# Shaping an antibody Fv against an IS402-like domain protein

The target is an insertion element IS402-like domain-containing protein from Bacilli, possibly a single domain of it.

Target sequence: MQHFSHHYQSDISRQQFDLIRQDLEASRKRTHPKHIDPYDIFCAMLYVLKNGCTWRDLPADYPKWSTVYYYWMSWSKAPTPDKPALLTQVLKKLSLIDD

Starting Fv: VH: EVQLVQSGAEVKKPGSSVKVSCKASGYTDDYYAIHWVRQAPGQGLEWIGEINVVNGTTNYNQKFKDRATLTVDKSTSTAYMELSSLRSEDTAVYYCARVDLRNELSDAFDIWGQGTLVTVSS VL: DIQMTQSPSSVSASVGDRVTITCKASQGVSNYLAWYQQKPGKSPKLLIYAASNLASGVPSRFSDSGSGTDFTLTISSLQPEDFATYFCQQDLRLPFTFGGGTKVEIK

Co-folded model of the target and the binder:
């Protein structure tokens, strides 16, 4: 696992992330080696959402922006028309967005 | 096996435009970006821009932002680069190259097209 | 923009020699550094990505050391097929930028 040094106000704690860790791990495709903890990817997404910056403007302390964007596309896609996207579900679980 | 096959060489007059094609073959998914890079004769490499083939999002080197247009036709798996207002200093080999968006470690170009020579002369 | 400075611009070497090529970034790029090999009339070929990972099919005589701003490509025992021009590239920030190249020639 690659290590990251981010410490931003938008980051959640690892303990808080553990509430949703298995949901995100279960969604990851098995076609590629996995080098990055989804915690660091998720924190990068929170940074973009909180600050309204572009993906390419992510601080270098986070995973590379294109990896974060790849997971954002993947987790933002509803698996069927009738089911909410995974990202929506986990943000609600953490009380980061309204029901 | 994935390959990128580009359109043939072009000879253009100053002030005109060129459109280079880059057809992807031998793959089955959409999780990549096509980048465009040029190389003037005997010179180094210069990044022009990128297009994400999943959603069409583009980013351009500021040097080319007003003259370059990147598009993709998903039905034919073909990316295009159009460069307008050509000048003699635009004479170069133009490459398309692939970034595998699933590679968590790198945005390096793992597959390159064969290159397209664009010659701009009066 | 992150400027990539590569040296030397050329090196003359014999088969079997150890060849080193340096690449310096104007800002830290962590491990977001790639190396390419280009033979005359051909497109570049990826050798190394993320500073330390060999691309598929690349011989183990190629290696990289360094991180941040200073990187070195090493060819531990030069082979006839290694005579080419080598480029470094940072892939941390847009625009992606390349070193000026190092031509490895027969002595």
């Amino acid at each position: 696992m690659q290590h990251f040094s981010h410490h931003y106000q938008s980051d959640i704690s690892r303990q808080q992330f553990d509430l949703i860790r298995q949901d995100l791990e279960a969604s990851r495709k098995r076609t590629h080696p996995k080098h990055i903890d989804p915690y660091d990817i998720f924190c990068a997404m929170l940074y973009v959402l909180k600050n309204g910056c572009t993906w390419r403007d992510l601080p270098a302390d986070y995973p590379k922006w294109s990896t974060v964007y790849y997971y954002w596309m993947s987790w933002s896609k509803a698996p069927t028309p009738d089911k909410p996207a995974l990202l929506t579900q986990v943000l609600k679980k953490l009380s980061l967005i309204d029901d | 096996e994935v390959q990128l096959v580009q359109s043939g060489a072009e000879v253009k007059k100053p002030g005109s435009s060129v459109k280079v094609s880059c057809k992807a073959s031998g793959y089955t998914d959409d999780y990549y970006a096509i980048h465009w890079v040029r190389q003037a004769p005997g010179q180094g490499l210069e990044w022009i821009g990128e297009i994400n083939v999943v959603n069409g999002t583009t980013n351009y080197n500021q040097k080319f932002k007003d003259r370059a247009t990147l598009t993709v036709d998903k039905s034919t798996s073909t990316a295009y680069m159009e460069l307008s207002s050509l000048r003699s200093e635009d004479t170069a080999v133009y490459y398309c190259a692939r970034v595998d968006l699933r590679n968590e470690l790198s945005d390096a170009f793992d597959i390159w097209g064969q290159g397209t020579l664009v010659t701009v002369s009066s | 923009d992150i400027q990539m400075t590569q040296s030397p611009s050329s090196v003359s070497a014999s088969v079997g020699d150890r060849v080193t090529i340096t690449c310096k970034a104007s800002q830290g790029v962590s491990n977001y550094l790639a190396w390419y090999q280009q033979k005359p009339g051909k497109s570049p070929k990826l050798l190394i990505y993320a500073a330390s990972n060999l691309a598929s099919g690349v011989p183990s005589r190629f290696s990289d050391s360094g991180s941040g701003t200073d990187f070195t490509l090493t060819i531990s025992s030069l082979q006839p097929e290694d005579f080419a021009t080598y480029f470094c590239q940072q892939d941390l920030r847009l625009p992606f930028t390349f070193g000026g190249g190092t031509k490895v020639e027969i002595k």

Numbering is sequential along each chain. All structures and binding outcomes here are computational estimates, and none has been measured.

In the starting model, CDR-H3 supplies much of the interface. Heavy Glu104 lies against target Ile36, Thr67 and Tyr71 and forms a salt bridge with target Arg28. Heavy Asp107, light Tyr32 and the backbone of heavy Asn103 gather around target Lys64. Along the neighbouring helix, heavy Tyr31, Leu101 and Arg102 rest on target Tyr70, while CDR-H2 reaches target Tyr69 and Met73.

## The loops around target Lys64 and Tyr70

The first design changes heavy leucine 105 to glycine, heavy aspartate 107 to serine and light tyrosine 32 to leucine. It is predicted to bind more weakly. Serine cannot keep the salt bridge to target Lys64, leucine removes the ring beside that lysine, and glycine has no side chain to offer target His35. Any of these could matter, and the new pose is uncertain.

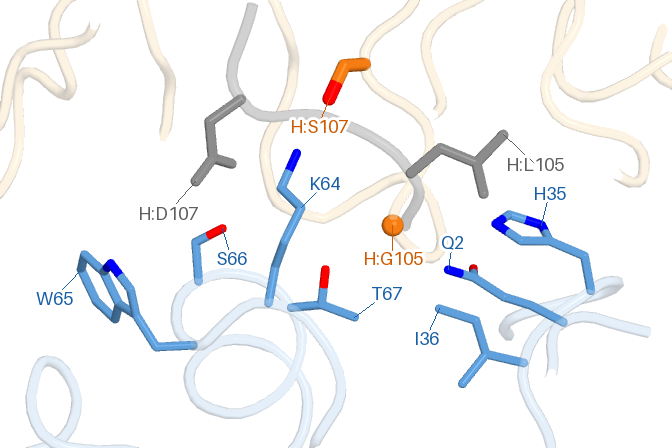
Heavy leucine 105 to glycine and aspartate 107 to serine near target His35, Lys64 and Ser66, with old side chains gray, new ones orange and target residues blue. In every panel, a dashed line is a polar contact in that particular model; the description keeps to bonds found in a majority of the models.

Again from the start, heavy tyrosine 31 goes to leucine, heavy leucine 105 to aspartate and light tyrosine 32 to asparagine. The modelled interface deteriorates. The original residues lay against target Tyr70, His35 and Lys64 respectively. Smaller or more polar replacements may cover them less well, though there is no reliable pose to confirm it.

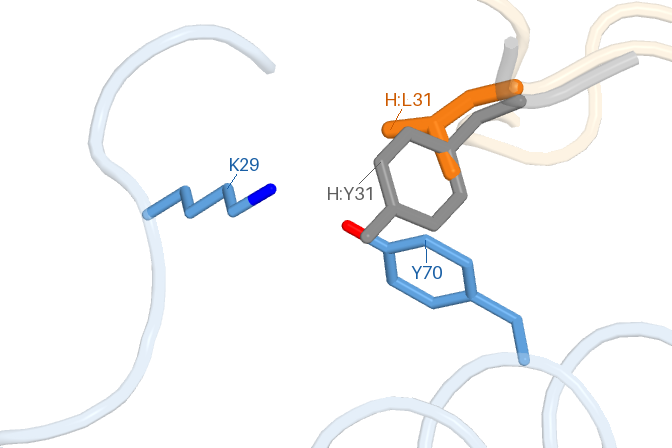
Heavy tyrosine 31 to leucine, overlaid on the earlier pose, with target Lys29 and Tyr70.

Changing heavy asparagine 52 to serine, heavy leucine 105 to glycine and light asparagine 31 to tyrosine weakens predicted binding. Both asparagines only grazed the target, whereas heavy Leu105 leaned on target His35. Glycine could also loosen CDR-H3, but the unsettled model leaves the cause open.

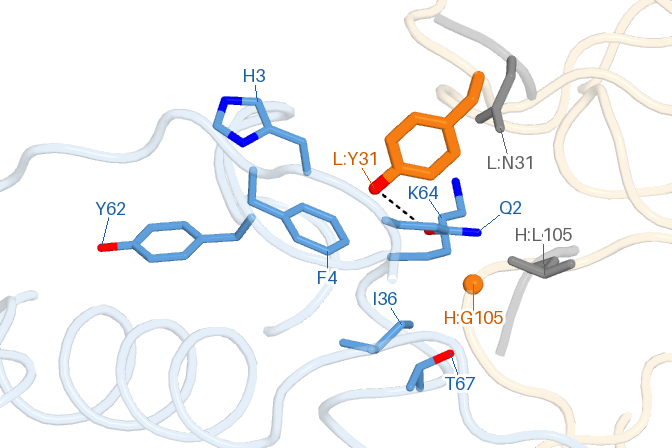
Heavy leucine 105 to glycine and light asparagine 31 to tyrosine, near target Gln2, Phe4, Ile36 and Lys64.

Next come heavy tyrosine 31 to threonine, heavy asparagine 59 to glutamine and light leucine 94 to methionine. Predicted binding is about the same, so the start is kept. Of the old residues, only heavy Tyr31 made a substantial contact, with target Tyr70. Its ring may be dispensable here, or the other changes may compensate; the pose is too doubtful to tell.

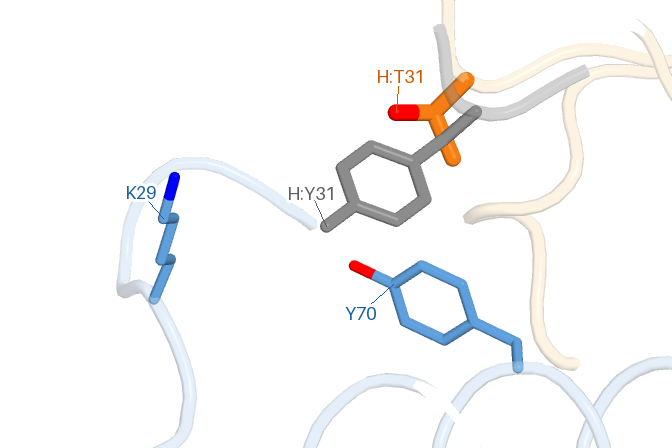
Heavy tyrosine 31 to threonine beside target Lys29 and Tyr70.

## CDR-H1, CDR-H2 and the target's aromatic helix

With heavy tyrosine 31 to phenylalanine, heavy asparagine 52 to phenylalanine and light arginine 93 to lysine, the modelled interface improves. This becomes the best design so far. Heavy Asn52 merely brushed target Tyr69 and Met73, but Phe52 settles against target Trp65 and Tyr69. Heavy Phe31 stays on target Tyr70, while light Lys93 loses the arginine's faint contacts. Covering aromatic surface from heavy position 52 is a plausible source of the gain, although the changes came together.

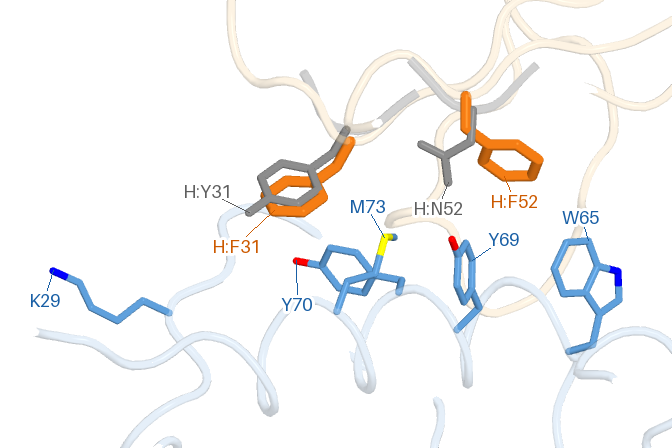
Heavy tyrosine 31 and asparagine 52, each to phenylalanine, with target Trp65, Tyr69, Tyr70 and Met73.

Returning heavy phenylalanine 31 to tyrosine, on its own, leaves predicted binding essentially unchanged. Either ring lies on target Tyr70, and tyrosine also reaches target Met73. The hydroxyl appears to add little in this setting, and heavy Phe31 stays.

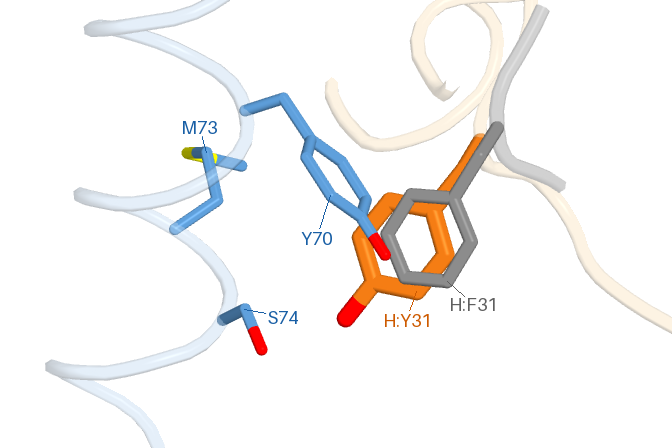
Heavy phenylalanine 31 to tyrosine near target Tyr70, Met73 and Ser74.

## The CDR3 loops and the target's basic residues

The next design changes heavy arginine 102 to tryptophan, heavy aspartate 107 to threonine and light leucine 94 to glutamate. It is predicted to bind far more weakly. Heavy Arg102 had hydrogen-bonded to target His32, heavy Asp107 had paired with target Lys64, and light Leu94 had rested against target Arg56. A glutamate near an arginine can look attractive, yet any benefit fails to rescue this combination, for which no dependable pose emerges.

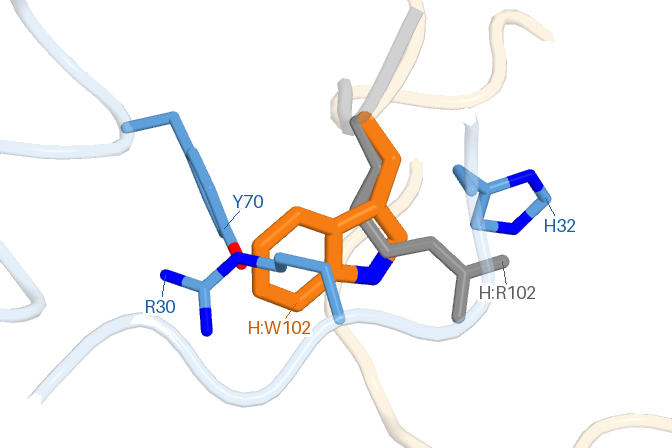
Heavy arginine 102 to tryptophan, overlaid on the earlier pose, with target Arg30, His32 and Tyr70.

When heavy phenylalanine 31 goes to tyrosine, heavy glutamate 104 to isoleucine and light leucine 94 to aspartate, the modelled interface deteriorates sharply. The new contacts are unclear, but isoleucine cannot reproduce the glutamate's salt bridge to target Arg28 or its hydrogen bonds to the backbone of target His35 and Ile36. Since the tyrosine was neutral alone, suspicion falls on the other two changes.

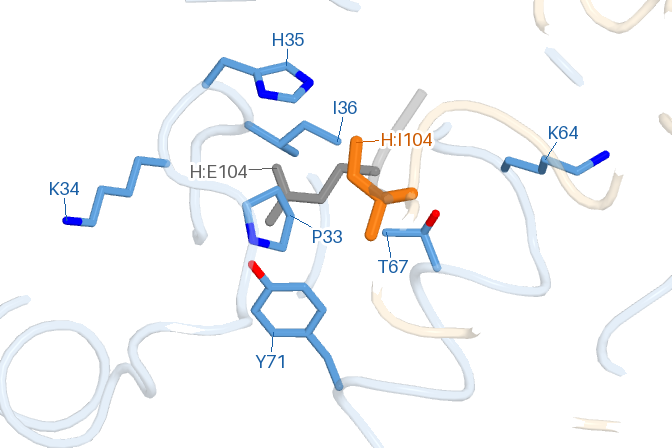
Heavy glutamate 104 to isoleucine among target His35, Ile36, Thr67 and Tyr71.

Combining heavy phenylalanine 52 to aspartate, heavy arginine 102 to tyrosine and heavy leucine 105 to aspartate gives weaker predicted binding. The new residues hydrogen-bond to target Tyr69, Lys29 and His35 respectively, and salt bridges appear elsewhere. However, heavy position 52 leaves target Trp65, and heavy Glu104 loses its hold on the backbone of target His35 and Ile36. New polar contacts need not pay off, since polar groups must shed water to form them.

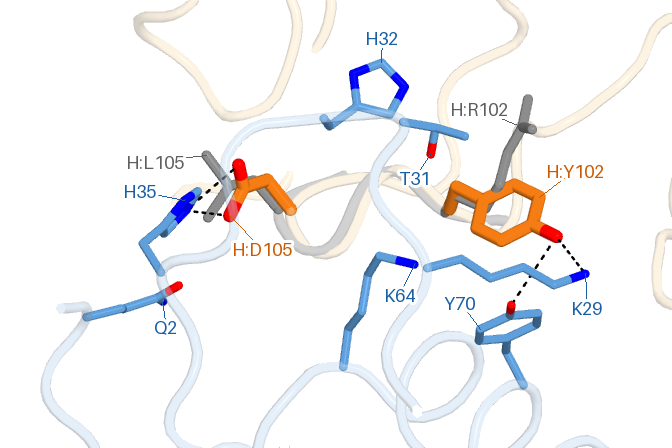
Heavy arginine 102 to tyrosine and leucine 105 to aspartate, with target Lys29, Thr31, His32, His35 and Tyr70.

## Heavy position 52 and target Trp65

A single change follows, heavy phenylalanine 52 to isoleucine. The design is predicted to bind far more tightly and becomes the best design so far. Isoleucine keeps the contact with target Trp65 and gives up target Tyr69, which heavy Phe31 now reaches. Heavy Leu101 also meets target Trp65, and heavy Glu50 meets target Arg56, while heavy Val54 and Arg102 lose packing contacts. A compact, branched hydrophobic side chain may let the surrounding loops seat better than a broad ring does.

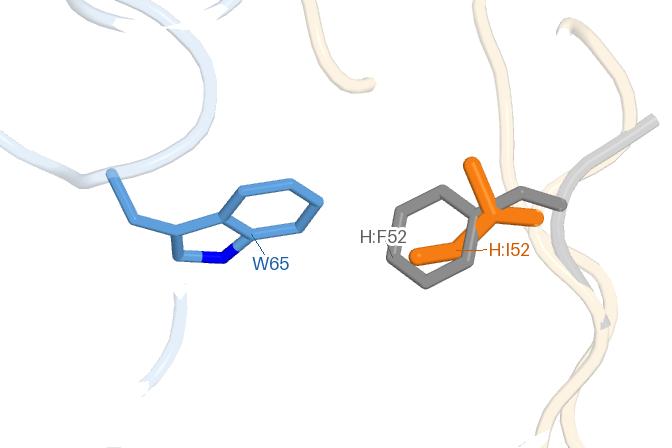
Heavy phenylalanine 52 to isoleucine beside target Trp65, with the old binder overlaid on the new pose.

On that background, heavy isoleucine 52 goes to aspartate, heavy leucine 105 to glutamate and light tyrosine 32 to arginine. The modelled interface deteriorates. Heavy Asp52 trades packing against target Trp65 for a hydrogen bond to target Tyr69. Light Arg32 only skims target Lys64, where like charges may repel, and heavy position 105 is marginal both before and after.

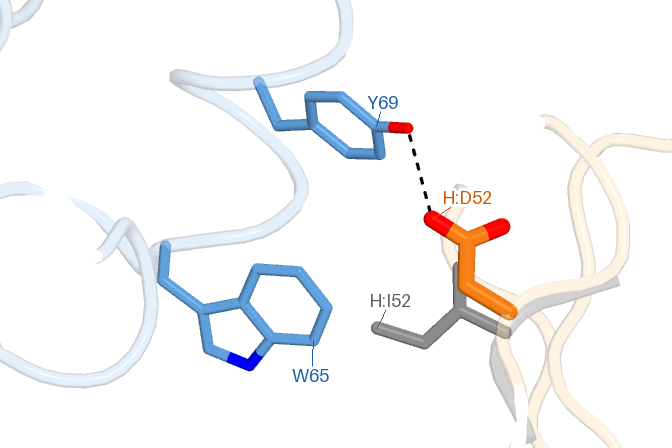
Heavy isoleucine 52 to aspartate with target Trp65 and Tyr69.

## From target Ile36 to Arg56

Changing only heavy glutamate 104 to isoleucine makes predicted binding far weaker. In the best design so far, this glutamate's steady contact is simply packing against target Ile36, which does not explain so large a loss, and the variant cannot be placed with confidence. The carboxylate may suit the basic surroundings, or a beta-branched residue may distort CDR-H3.

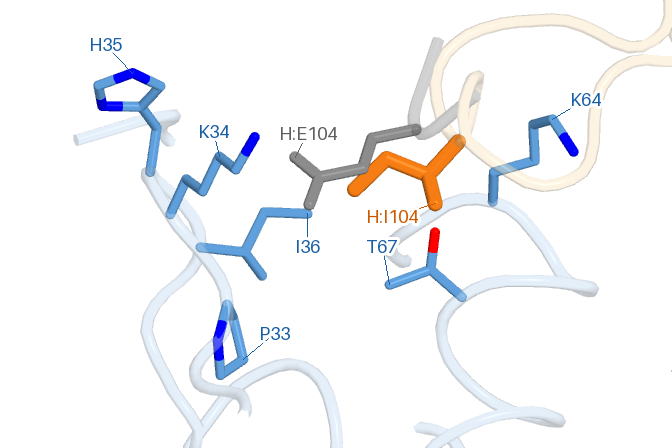
Heavy glutamate 104 to isoleucine, overlaid on the earlier pose, near target Pro33, Lys34, His35 and Ile36.

Another design takes heavy histidine 35 to tyrosine, heavy serine 106 to alanine and light leucine 94 to tyrosine. The modelled interface deteriorates greatly. Light Leu94 lay against target Arg56, heavy His35 just reached the same arginine, and heavy Ser106 grazed target Lys64. Larger rings may crowd the space around target Arg56, though no trustworthy pose shows this.

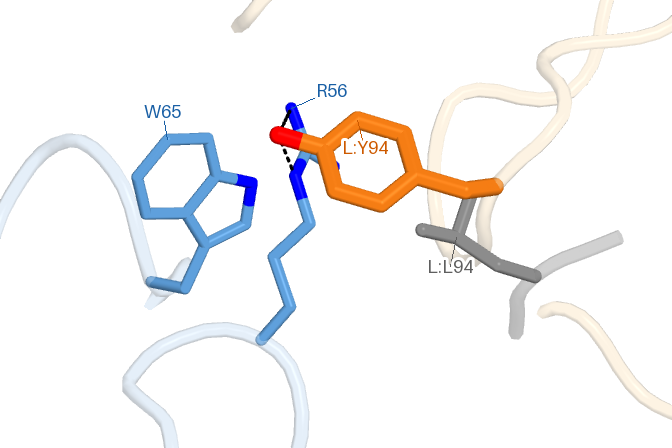
Light leucine 94 to tyrosine near target Arg56 and Trp65.

With heavy isoleucine 52 to glutamate, heavy leucine 105 to aspartate and light leucine 33 to phenylalanine, the Fv is predicted to bind much more weakly. The pose shifts. Heavy Asp105 gains hydrogen bonds with target Gln2, Lys64 and Thr67, but heavy Glu52 has no stable partner, and heavy Phe31 leaves target Tyr69, Tyr70 and Met73. Light position 33 makes no steady target contact with either residue, so any effect there is probably indirect.

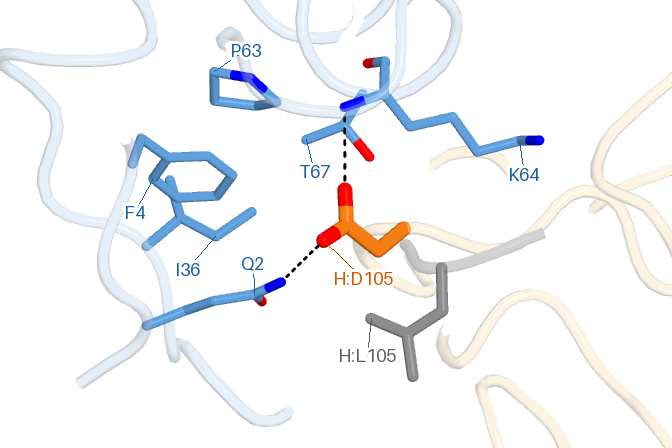
Heavy leucine 105 to aspartate among target Gln2, Ile36, Lys64 and Thr67.

Changing heavy histidine 35 to lysine, heavy asparagine 55 to isoleucine and light leucine 94 to tyrosine brings a large drop in predicted binding. Isoleucine cannot make the asparagine's hydrogen bond to target Tyr69, and the other changes put positive charge and bulk near target Arg56. With the geometry unresolved, each remains only a possible cause.

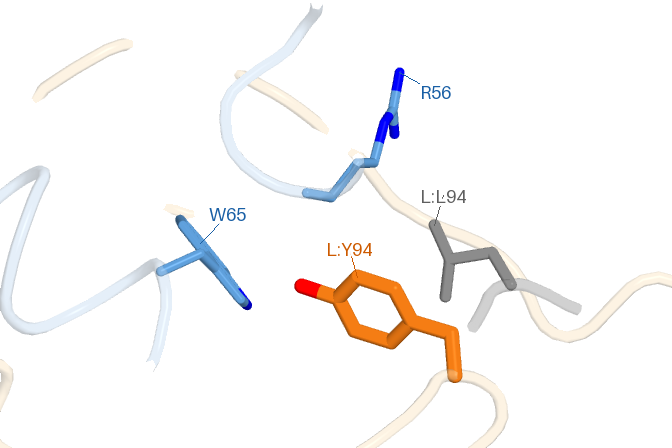
Light leucine 94 to tyrosine, shown with target Arg56 and Trp65.

## Contacts along the backbone

Heavy asparagine 103 to tryptophan, made alone, is predicted to weaken binding. The hydrogen bond from this residue's backbone to target Lys64 survives, so the contacts do not explain the result. The large ring gains no partner and may be left exposed or alter the loop's preferred shape.

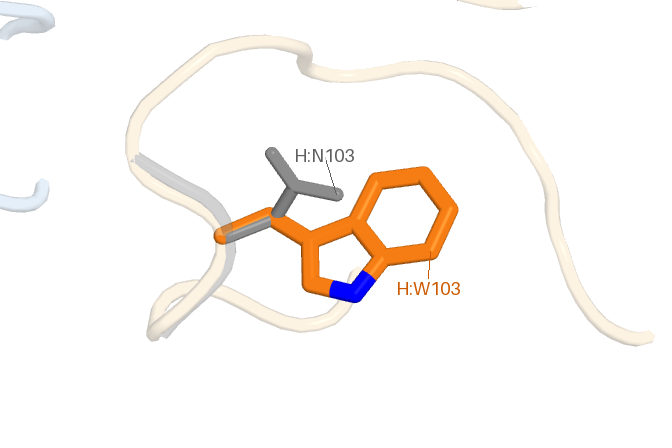
Heavy asparagine 103 to tryptophan, with no target residue close enough to be drawn.

When heavy phenylalanine 31 goes to tyrosine, heavy histidine 35 to glutamine and light lysine 93 to arginine, the modelled interface improves, and all three changes are kept. Heavy Tyr31 retains the packing against target Tyr69, Tyr70 and Met73 and adds hydrogen bonds to the backbone of target Ser66 and Tyr70. Light Arg93, unlike the lysine, hydrogen-bonds to the backbone of target Arg56 and Leu58 and lies against target Asp57. Heavy Gln35, like the histidine, only brushes target Arg56. Tyrosine was neutral earlier, so the seating with heavy Ile52 may give its hydroxyl new opportunities, but no single change can take the credit.

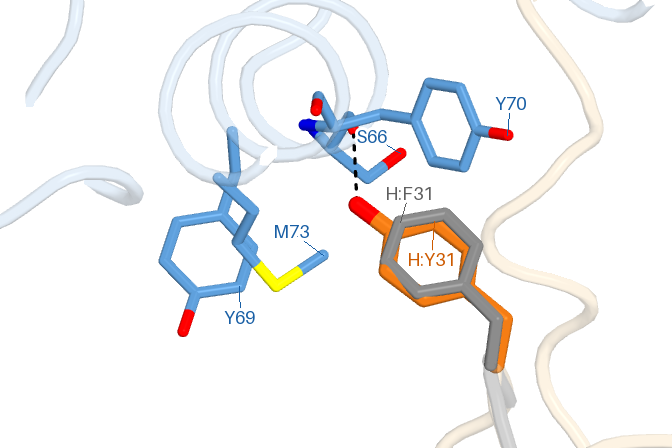
Heavy phenylalanine 31 to tyrosine with target Ser66, Tyr69, Tyr70 and Met73.

## The interface as a whole

That design is the best overall, with this sequence: VH: EVQLVQSGAEVKKPGSSVKVSCKASGYTDDYYAIQWVRQAPGQGLEWIGEIIVVNGTTNYNQKFKDRATLTVDKSTSTAYMELSSLRSEDTAVYYCARVDLRNELSDAFDIWGQGTLVTVSS VL: DIQMTQSPSSVSASVGDRVTITCKASQGVSNYLAWYQQKPGKSPKLLIYAASNLASGVPSRFSDSGSGTDFTLTISSLQPEDFATYFCQQDLRLPFTFGGGTKVEIK

It is predicted to bind far more tightly than the start. Because heavy Tyr31 and light Arg93 are the starting residues, its only net changes are heavy histidine 35 to glutamine and heavy asparagine 52 to isoleucine.

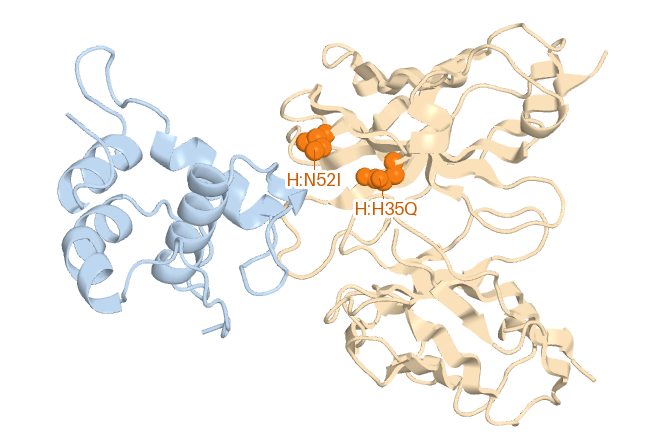
The whole final complex, with the target pale blue, the binder pale orange and side chains that differ from the start as orange spheres.

On the target's aromatic helix, the predictions favor well-fitted hydrophobic cover. The clearest preference is for isoleucine at heavy position 52, which joins heavy Leu101 against target Trp65. A ring at heavy position 31 covers target Tyr69, Tyr70 and Met73, and heavy Asn55 supplies a polar partner for target Tyr69.

Around the target's basic residues, the predictions favor acids in particular places. Heavy Glu50 pairs with target Arg56, heavy Asp107 pairs with target Arg56 and Lys64, and heavy Glu104 sits against target Pro33, His35 and Ile36. Light Tyr32 and Leu94 flank target Lys64 and Arg56 respectively, while light Arg93 donates hydrogen bonds to the target's backbone. The backbone of heavy Asn103 and Ser106 also holds target Lys64.

Single changes argue against isoleucine at heavy position 104 and tryptophan at heavy position 103. With less certainty, because they were tried in combinations, the predictions disfavor acids at heavy position 52, glycine or acids at heavy position 105, acids or tyrosine at light position 94, and the loss of heavy Asp107 or light Tyr32. They favor added hydrogen bonds when the packing against target Trp65 and its helix is preserved.